The target was a YggU family protein from Aspergillaceae, possibly a single domain of it.

Target sequence: MTTPPILRLIPAVSPKSRVASQLPRRYSLQITCNVKPNASNNREGIVNISADRVSVCVAAVPRNGEANAAASRIVAQAFKVPKSDVEVIRGLKSRDKILSIANLEIGSQSEADFIQQAHERLRKALI

Starting nanobody, numbered sequentially rather than by an antibody scheme: QVQLQESGGGLVQAGGSLRLSCAASGNRSELFLLGWYRQAPGKEREFVAAIYENGFAYYADSVKGRFTISRDNAKNTVYLQMNSLKPEDTAVYYCASYAGKYWGQGTQVTVSS

Predicted starting complex, target first:
Amino acid sequence: MTTPPILRLIPAVSPKSRVASQLPRRYSLQITCNVKPNASNNREGIVNISADRVSVCVAAVPRNGEANAAASRIVAQAFKVPKSDVEVIRGLKSRDKILSIANLEIGSQSEADFIQQAHERLRKALI
Amino acid sequence: QVQLQESGGGLVQAGGSLRLSCAASGNRSELFLLGWYRQAPGKEREFVAAIYENGFAYYADSVKGRFTISRDNAKNTVYLQMNSLKPEDTAVYYCASYAGKYWGQGTQVTVSS
């Protein structure tokens, strides 16, 4: 049984049928994360990447969505996308979360090349 | 500290096969994602394939269906099985860890027509 990858590129489903032209399509990037709250302010960021998860430390307390918002901000900064495009889609009350970056266009590059570039962005964002 | 050592390169005729190996050592946190890049003369280094320590693999479109990446975690060794080789596959192949953080010295693959 194969464990899912920590980065998953998901094509958006259009509300209309698409002609086979394969016009530019939007994607979301799902990221398997572990979010540790209550870090000191100078320790916020992406602190580890493993086969199982991207570990994110946030200064926010784990209540009222504050940790989720902080994790979304950190991921948005790493990928240089608007914060509004990043949300927690699973694990809202758990340290083990899935974050999603919506509205991605990958142009003419392959999905595999995009995934490789996403890993490079995460590596460069490690604190 | 990570060390990567490639082996298995050589000369092969078009349509042939070759198997590359990469022996890796170092901190386990630096070895969870291992892969292969290649660089042809006068070109930029390009991604070929990568594999997570949990076995999930992904490939550049140019090699998908012809190349297979695998790994033996007990030996910290990654393999690239290259089938249906084309002259365009001629390059120095580099083993790399963690999206290019560490590199081996490379092994030459030459595919004659």

Every structure and binding effect described here was predicted by computation, not measured.

The first variant, Y58M in the binder's CDR2, came out behind the starting design, which served as the reference, in the prediction. Y58 had rested against the target's helical residues A112, I115 and Q116 and hydrogen-bonded to Q116. The methionine variant could not be placed reliably, perhaps because a flexible chain replaces neither the flat ring nor its hydroxyl.

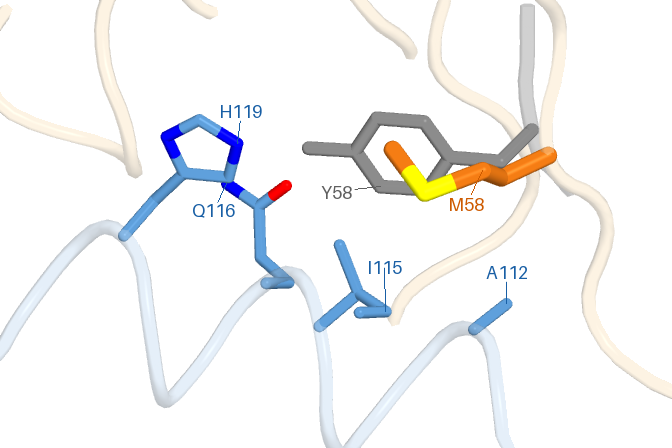
Y58M beside target A112, I115 and Q116, with the old side chain in gray, the new one in orange and target residues in blue. Throughout, dashed lines are the polar contacts of just the one model drawn; a bond that most other predictions lack is treated as absent in the text.

Pairing Y58R with Y98V in CDR3 was also expected to hurt binding. Besides the binder's ring at 58, this removed one that had lain against target I49, R123 and L126. Arginine brings charge to a partly nonpolar patch and valine has little reach, but with the pose uncertain, neither swap could be singled out.

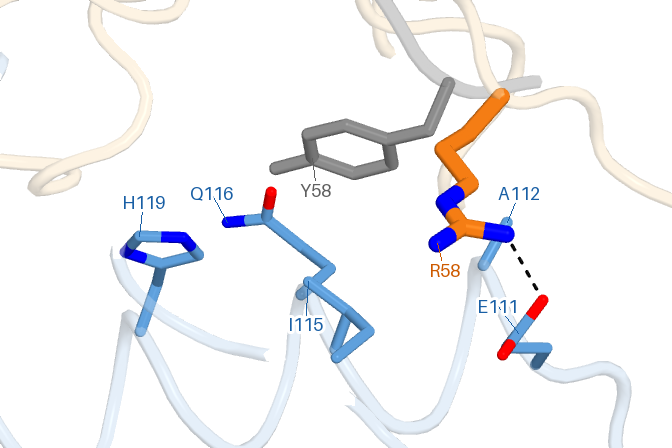
Y58R with target E111, A112, I115 and Q116.

With Y52M and Y59L, both in CDR2, the modelled interface deteriorated. Binder Y52 had contacted target P5, I6, A51 and H119 and hydrogen-bonded to that histidine, whereas binder Y59 only grazed target A112. No dependable pose emerged. The richer contacts made position 52 the likelier cause, though the pairing left this unproven.

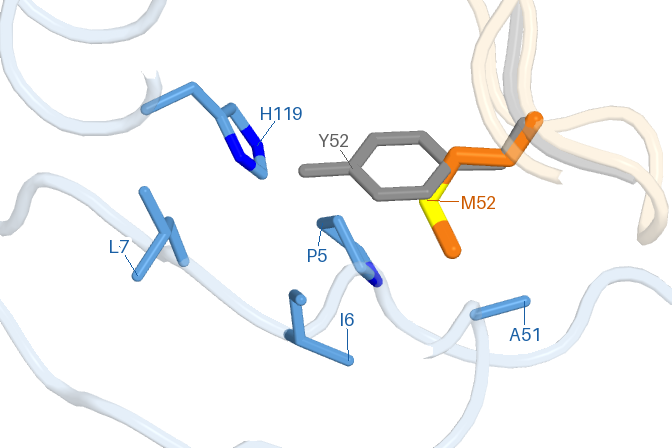
Y52M laid onto the reference pose, near target P5, I6, A51 and H119.

Y52T on its own decreased predicted affinity and left the binder's placement unclear. Threonine keeps a hydroxyl but holds it close to the backbone. It was probably too short to span the target's N-terminal loop and H119 as the tyrosine had.

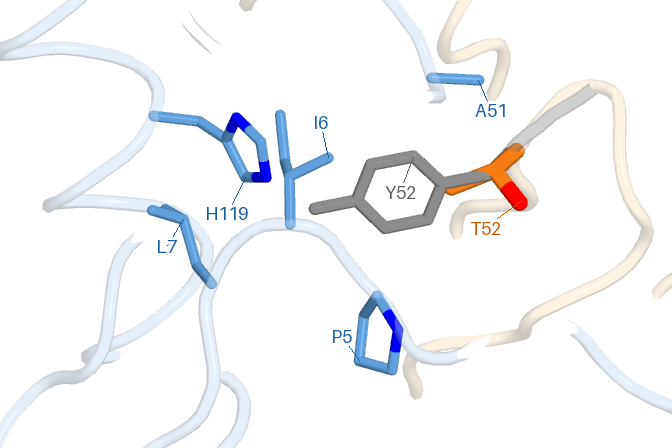
Y52T superimposed on the reference pose, with target P5, I6 and H119.

The CDR3 swap A99Y came out behind in the prediction. Binder A99 had sat against H119 and E120 on the target helix while its backbone hydrogen-bonded to R123. So close an approach may leave no room for a ring, although the model gave no trustworthy arrangement in which to check for crowding.

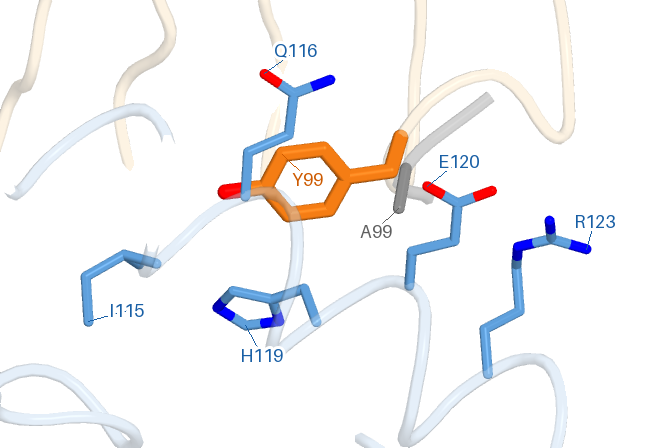
A99Y beside target H119, E120 and R123.

Predicted affinity fell when Y52W was combined with F56L. In the reference, both of these CDR2 rings had touched target P5, and aromatic faces generally pack well against proline. Tryptophan is bulkier than tyrosine and places its hydrogen-bond donor differently, while leucine gives up the ring. Either could have contributed, and the complex was not modelled with confidence.

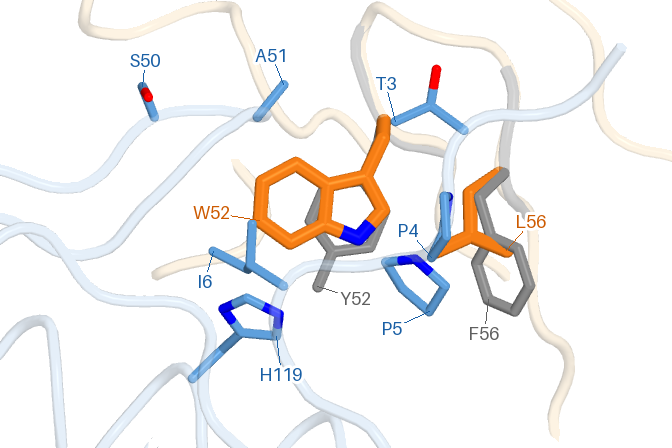
Y52W and F56L laid onto the reference pose, near target P5, I6 and H119.

N54V, another CDR2 swap, was expected to hurt. The binder's asparagine had leaned on T3, near the target's N-terminus. This modest contact hardly explained the result, and the variant's pose was unresolved. A branched, nonpolar side chain may have suited the polar surroundings or the binder's own loop less well.

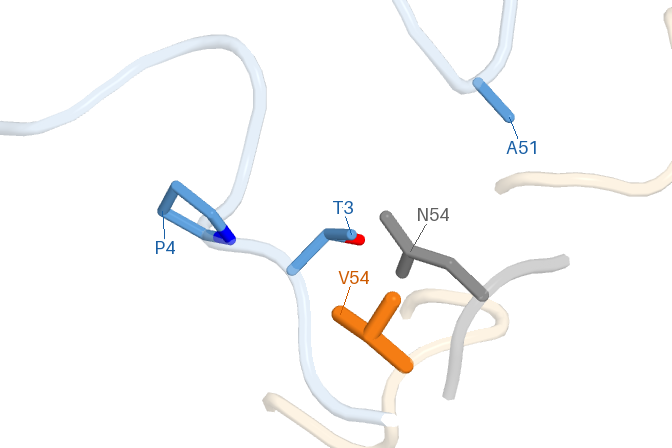
N54V with target T3, P4 and A51.

The modelled interface deteriorated with F32V in CDR1 plus A50V in CDR2. Binder F32 had covered target I49, S50 and A51, where a strand runs into a loop, and binder A50 had just brushed target Q116. One swap removed bulk from a contact and the other added it where space may have been tight. Without a firm pose, their effects could not be separated.

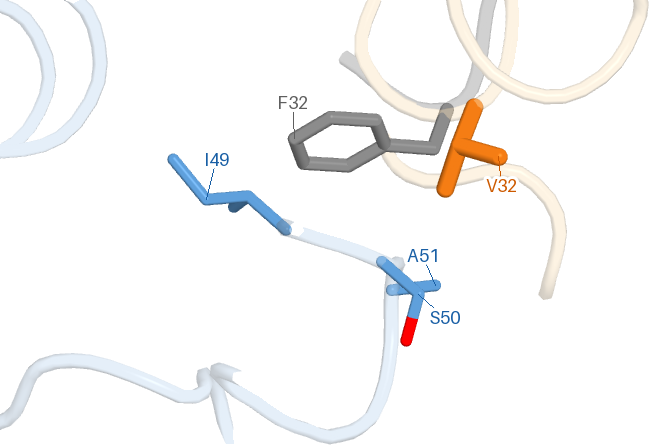
F32V facing target I49, S50 and A51.

The conservative swap Y58F also finished behind the reference in the prediction, with no convincing pose. Phenylalanine retains the ring that had lain on target A112, I115 and Q116 and lacks only the hydroxyl. This suggested that the hydrogen bond to Q116 mattered, a reading consistent with the methionine and arginine variants.

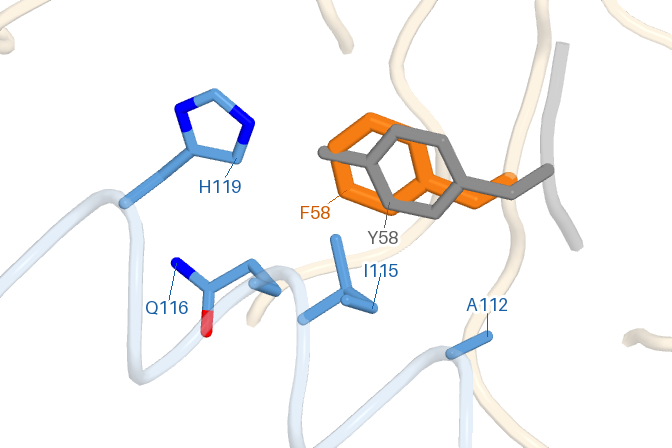
Y58F next to target A112, I115 and Q116.

Together, N54Y and A99I lowered predicted affinity. Both enlarged small binder residues, one beside target T3 and the other against target H119 and E120. The result fitted the idea of limited room at position 99, but the binder's placement was doubtful and the new tyrosine could equally have been responsible.

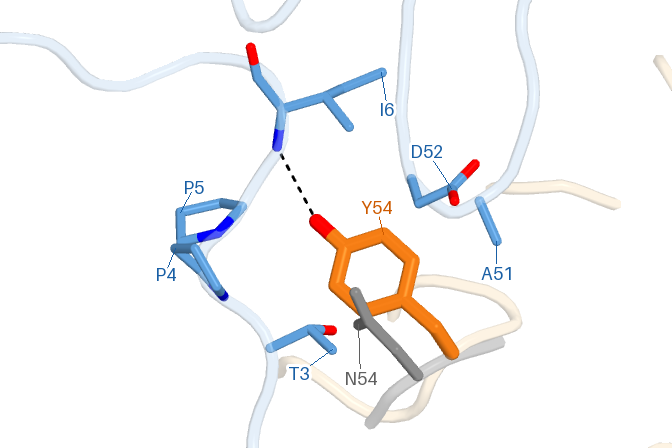
N54Y near target T3, P5, A51 and D52.

F32V alone was expected to hurt as well, so the earlier decline had not required A50V. Again no reliable complex was obtained. Valine is nonpolar like phenylalanine, which implied that the target's I49 to A51 stretch called for the reach and breadth of a ring.

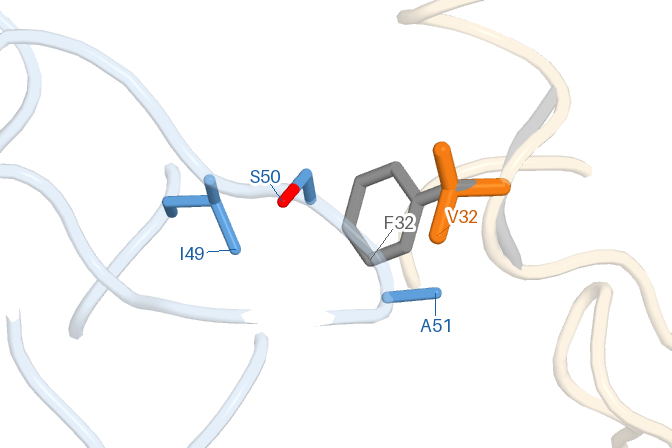
F32V superimposed on the reference pose, beside target I49, S50 and A51.

A variant carrying Y98W and K101M in CDR3 came out behind in the prediction. Both original binder residues had lain against target R123, with Y98 also reaching I49 and L126. The larger ring may have fitted poorly, or the lysine's charge may have been useful. The uncertain pose could not distinguish these possibilities.

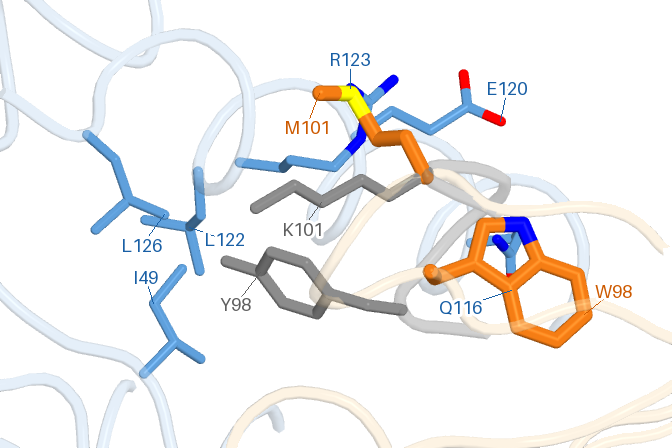
Y98W and K101M laid onto the reference pose, near target I49, R123 and L126.

With Y59D and Y98F, the modelled interface improved greatly. Binder F98 kept the packing against target R123 and L126, lost that against I49, and gained a hydrogen bond from its backbone to R123. Binder D59 only skimmed target A112, as the tyrosine had, while the framework residue Y37 gained packing against target Q116.

Shedding the hydroxyl at 98 may have let CDR3 settle more favorably against the helix. Neither swap was tested alone, however, so the gain belonged to the pair. Both were carried forward in the new reference.

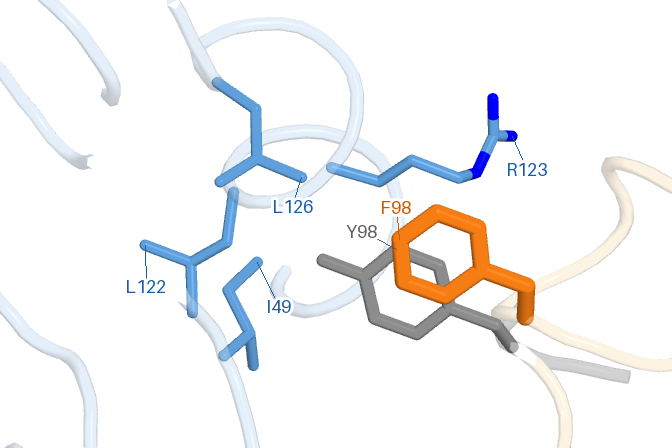
Y98F with target I49, R123 and L126.

F98T sharply decreased predicted affinity relative to this new reference. Threonine could in principle make the same backbone hydrogen bond, but it offers little surface to target L126 or the long aliphatic stem of R123. Although the pose was unresolved, the result suggested that the ring's packing was important.

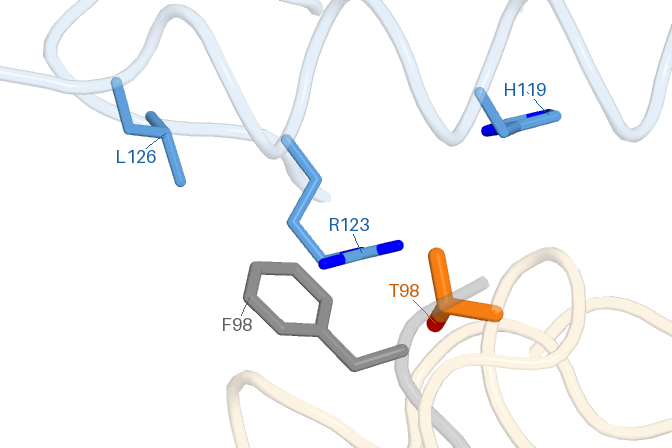
F98T beside target H119, R123 and L126.

K101Y was expected to hurt considerably. Binder K101 had packed against target R123, presumably through its flexible hydrocarbon chain, since both ends are positive. Tyrosine often pairs well with arginine, so this contact did not explain the loss, and the variant gave no credible pose to inspect.

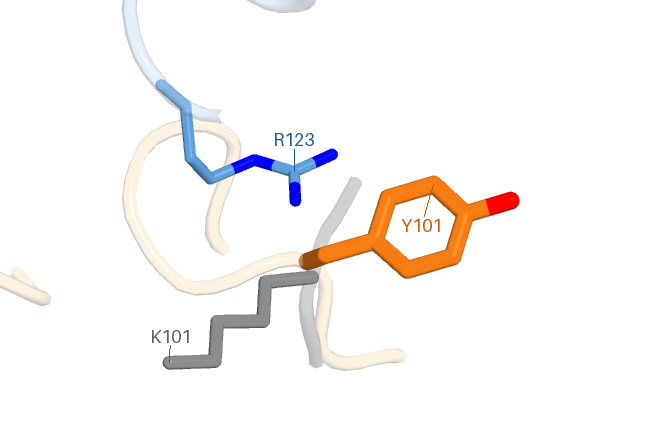
K101Y laid onto the reference pose, next to target R123.

Y52K fell far behind in the prediction and could not be positioned with any certainty. Lysine is long and can donate hydrogen bonds, but it would put a charge among target P5, I6 and A51, with no ring to cover them. Taken with the other swaps here, this pointed to a need for tyrosine's particular combination of shape and hydroxyl.

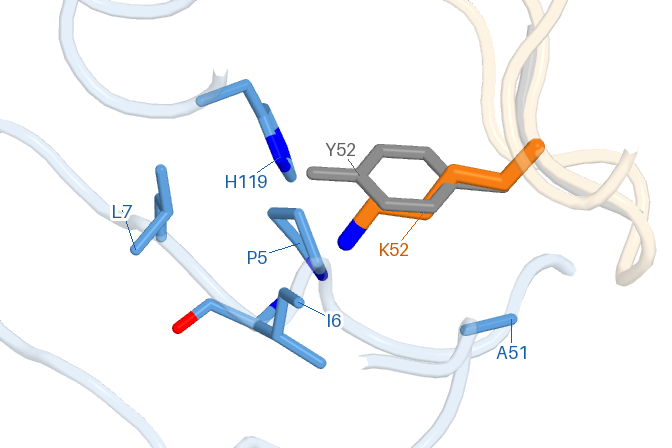
Y52K superimposed on the reference pose, among target P5, I6, A51 and H119.

The modelled interface deteriorated badly with G100L in CDR3. Binder G100 had made only glancing contact with target R123, so lost packing was an unlikely cause. Glycine permits backbone angles that leucine does not, and it may have helped the binder's F98 and A99 present their backbones to R123. No reliable structure was available to confirm this.

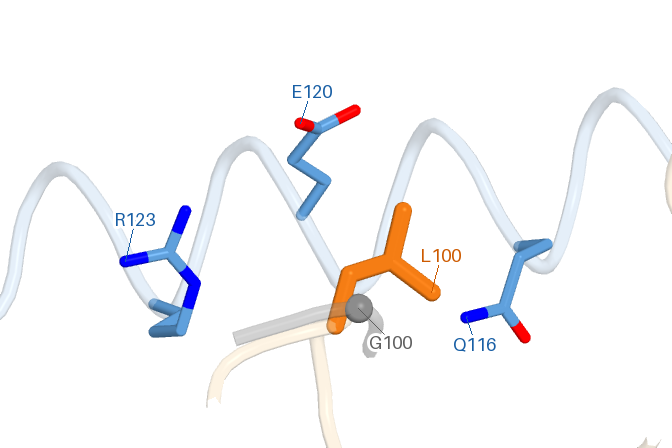
G100L near target Q116, E120 and R123.

F32Y in CDR1 greatly increased predicted affinity. In the reference, binder F32 had contacted target I49 and S50. The tyrosine kept both contacts and also reached target H119, packing against it and forming a hydrogen bond, while binder Y37 lost its packing against target Q116. The added hydroxyl apparently supplied a polar anchor without sacrificing the ring that valine had lacked. This swap was retained.

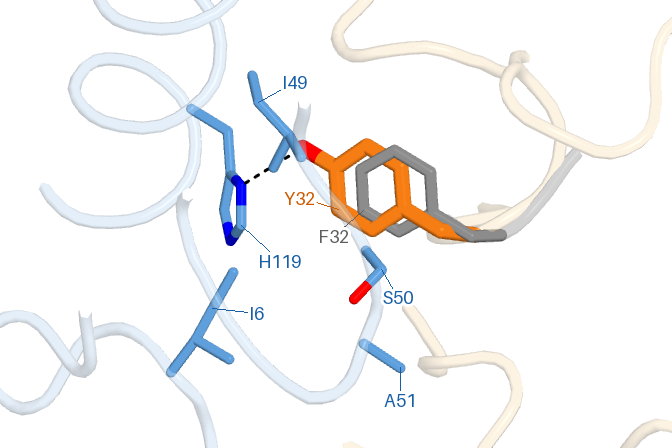
F32Y with target I49, S50 and H119.

The best design overall therefore carried F32Y, Y59D and Y98F. It came out far ahead of the start in the prediction, and its interface was modelled with confidence.

Final sequence: QVQLQESGGGLVQAGGSLRLSCAASGNRSELYLLGWYRQAPGKEREFVAAIYENGFAYDADSVKGRFTISRDNAKNTVYLQMNSLKPEDTAVYYCASFAGKYWGQGTQVTVSS

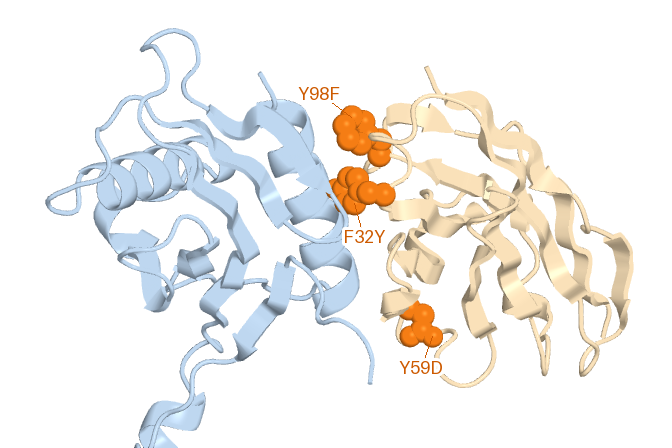
The whole final complex, with the target in pale blue, the binder in pale orange and the side chains that differ from the start as orange spheres.

Against this target, the predictions favored aromatic side chains gathered along the helix from A112 to R123, with hydroxyls where polar partners lay within reach. Target H119 was central, hydrogen-bonding to binder Y32 and Y52 and packing against L33 and A99. Those two tyrosines also linked the helix to neighboring target surfaces, I49 and S50 for Y32, and P5, I6 and A51 for Y52. Target Q116 hydrogen-bonded to binder Y58 and Y37, with F47 packed alongside.

Around target R123 and L126, the favored arrangement was phenylalanine at binder position 98, obtained together with D59, followed by a small A99, G100 and a flexible K101. At the other edge, binder F56 covered target P5, and N54 touched T3 and hydrogen-bonded to the backbone of A51. The predictions argued against shrinking the rings at binder positions 32, 52 and 98, removing the hydroxyl at 58, placing a charge at 52 or valine at 54, and adding bulk at 99 to 101.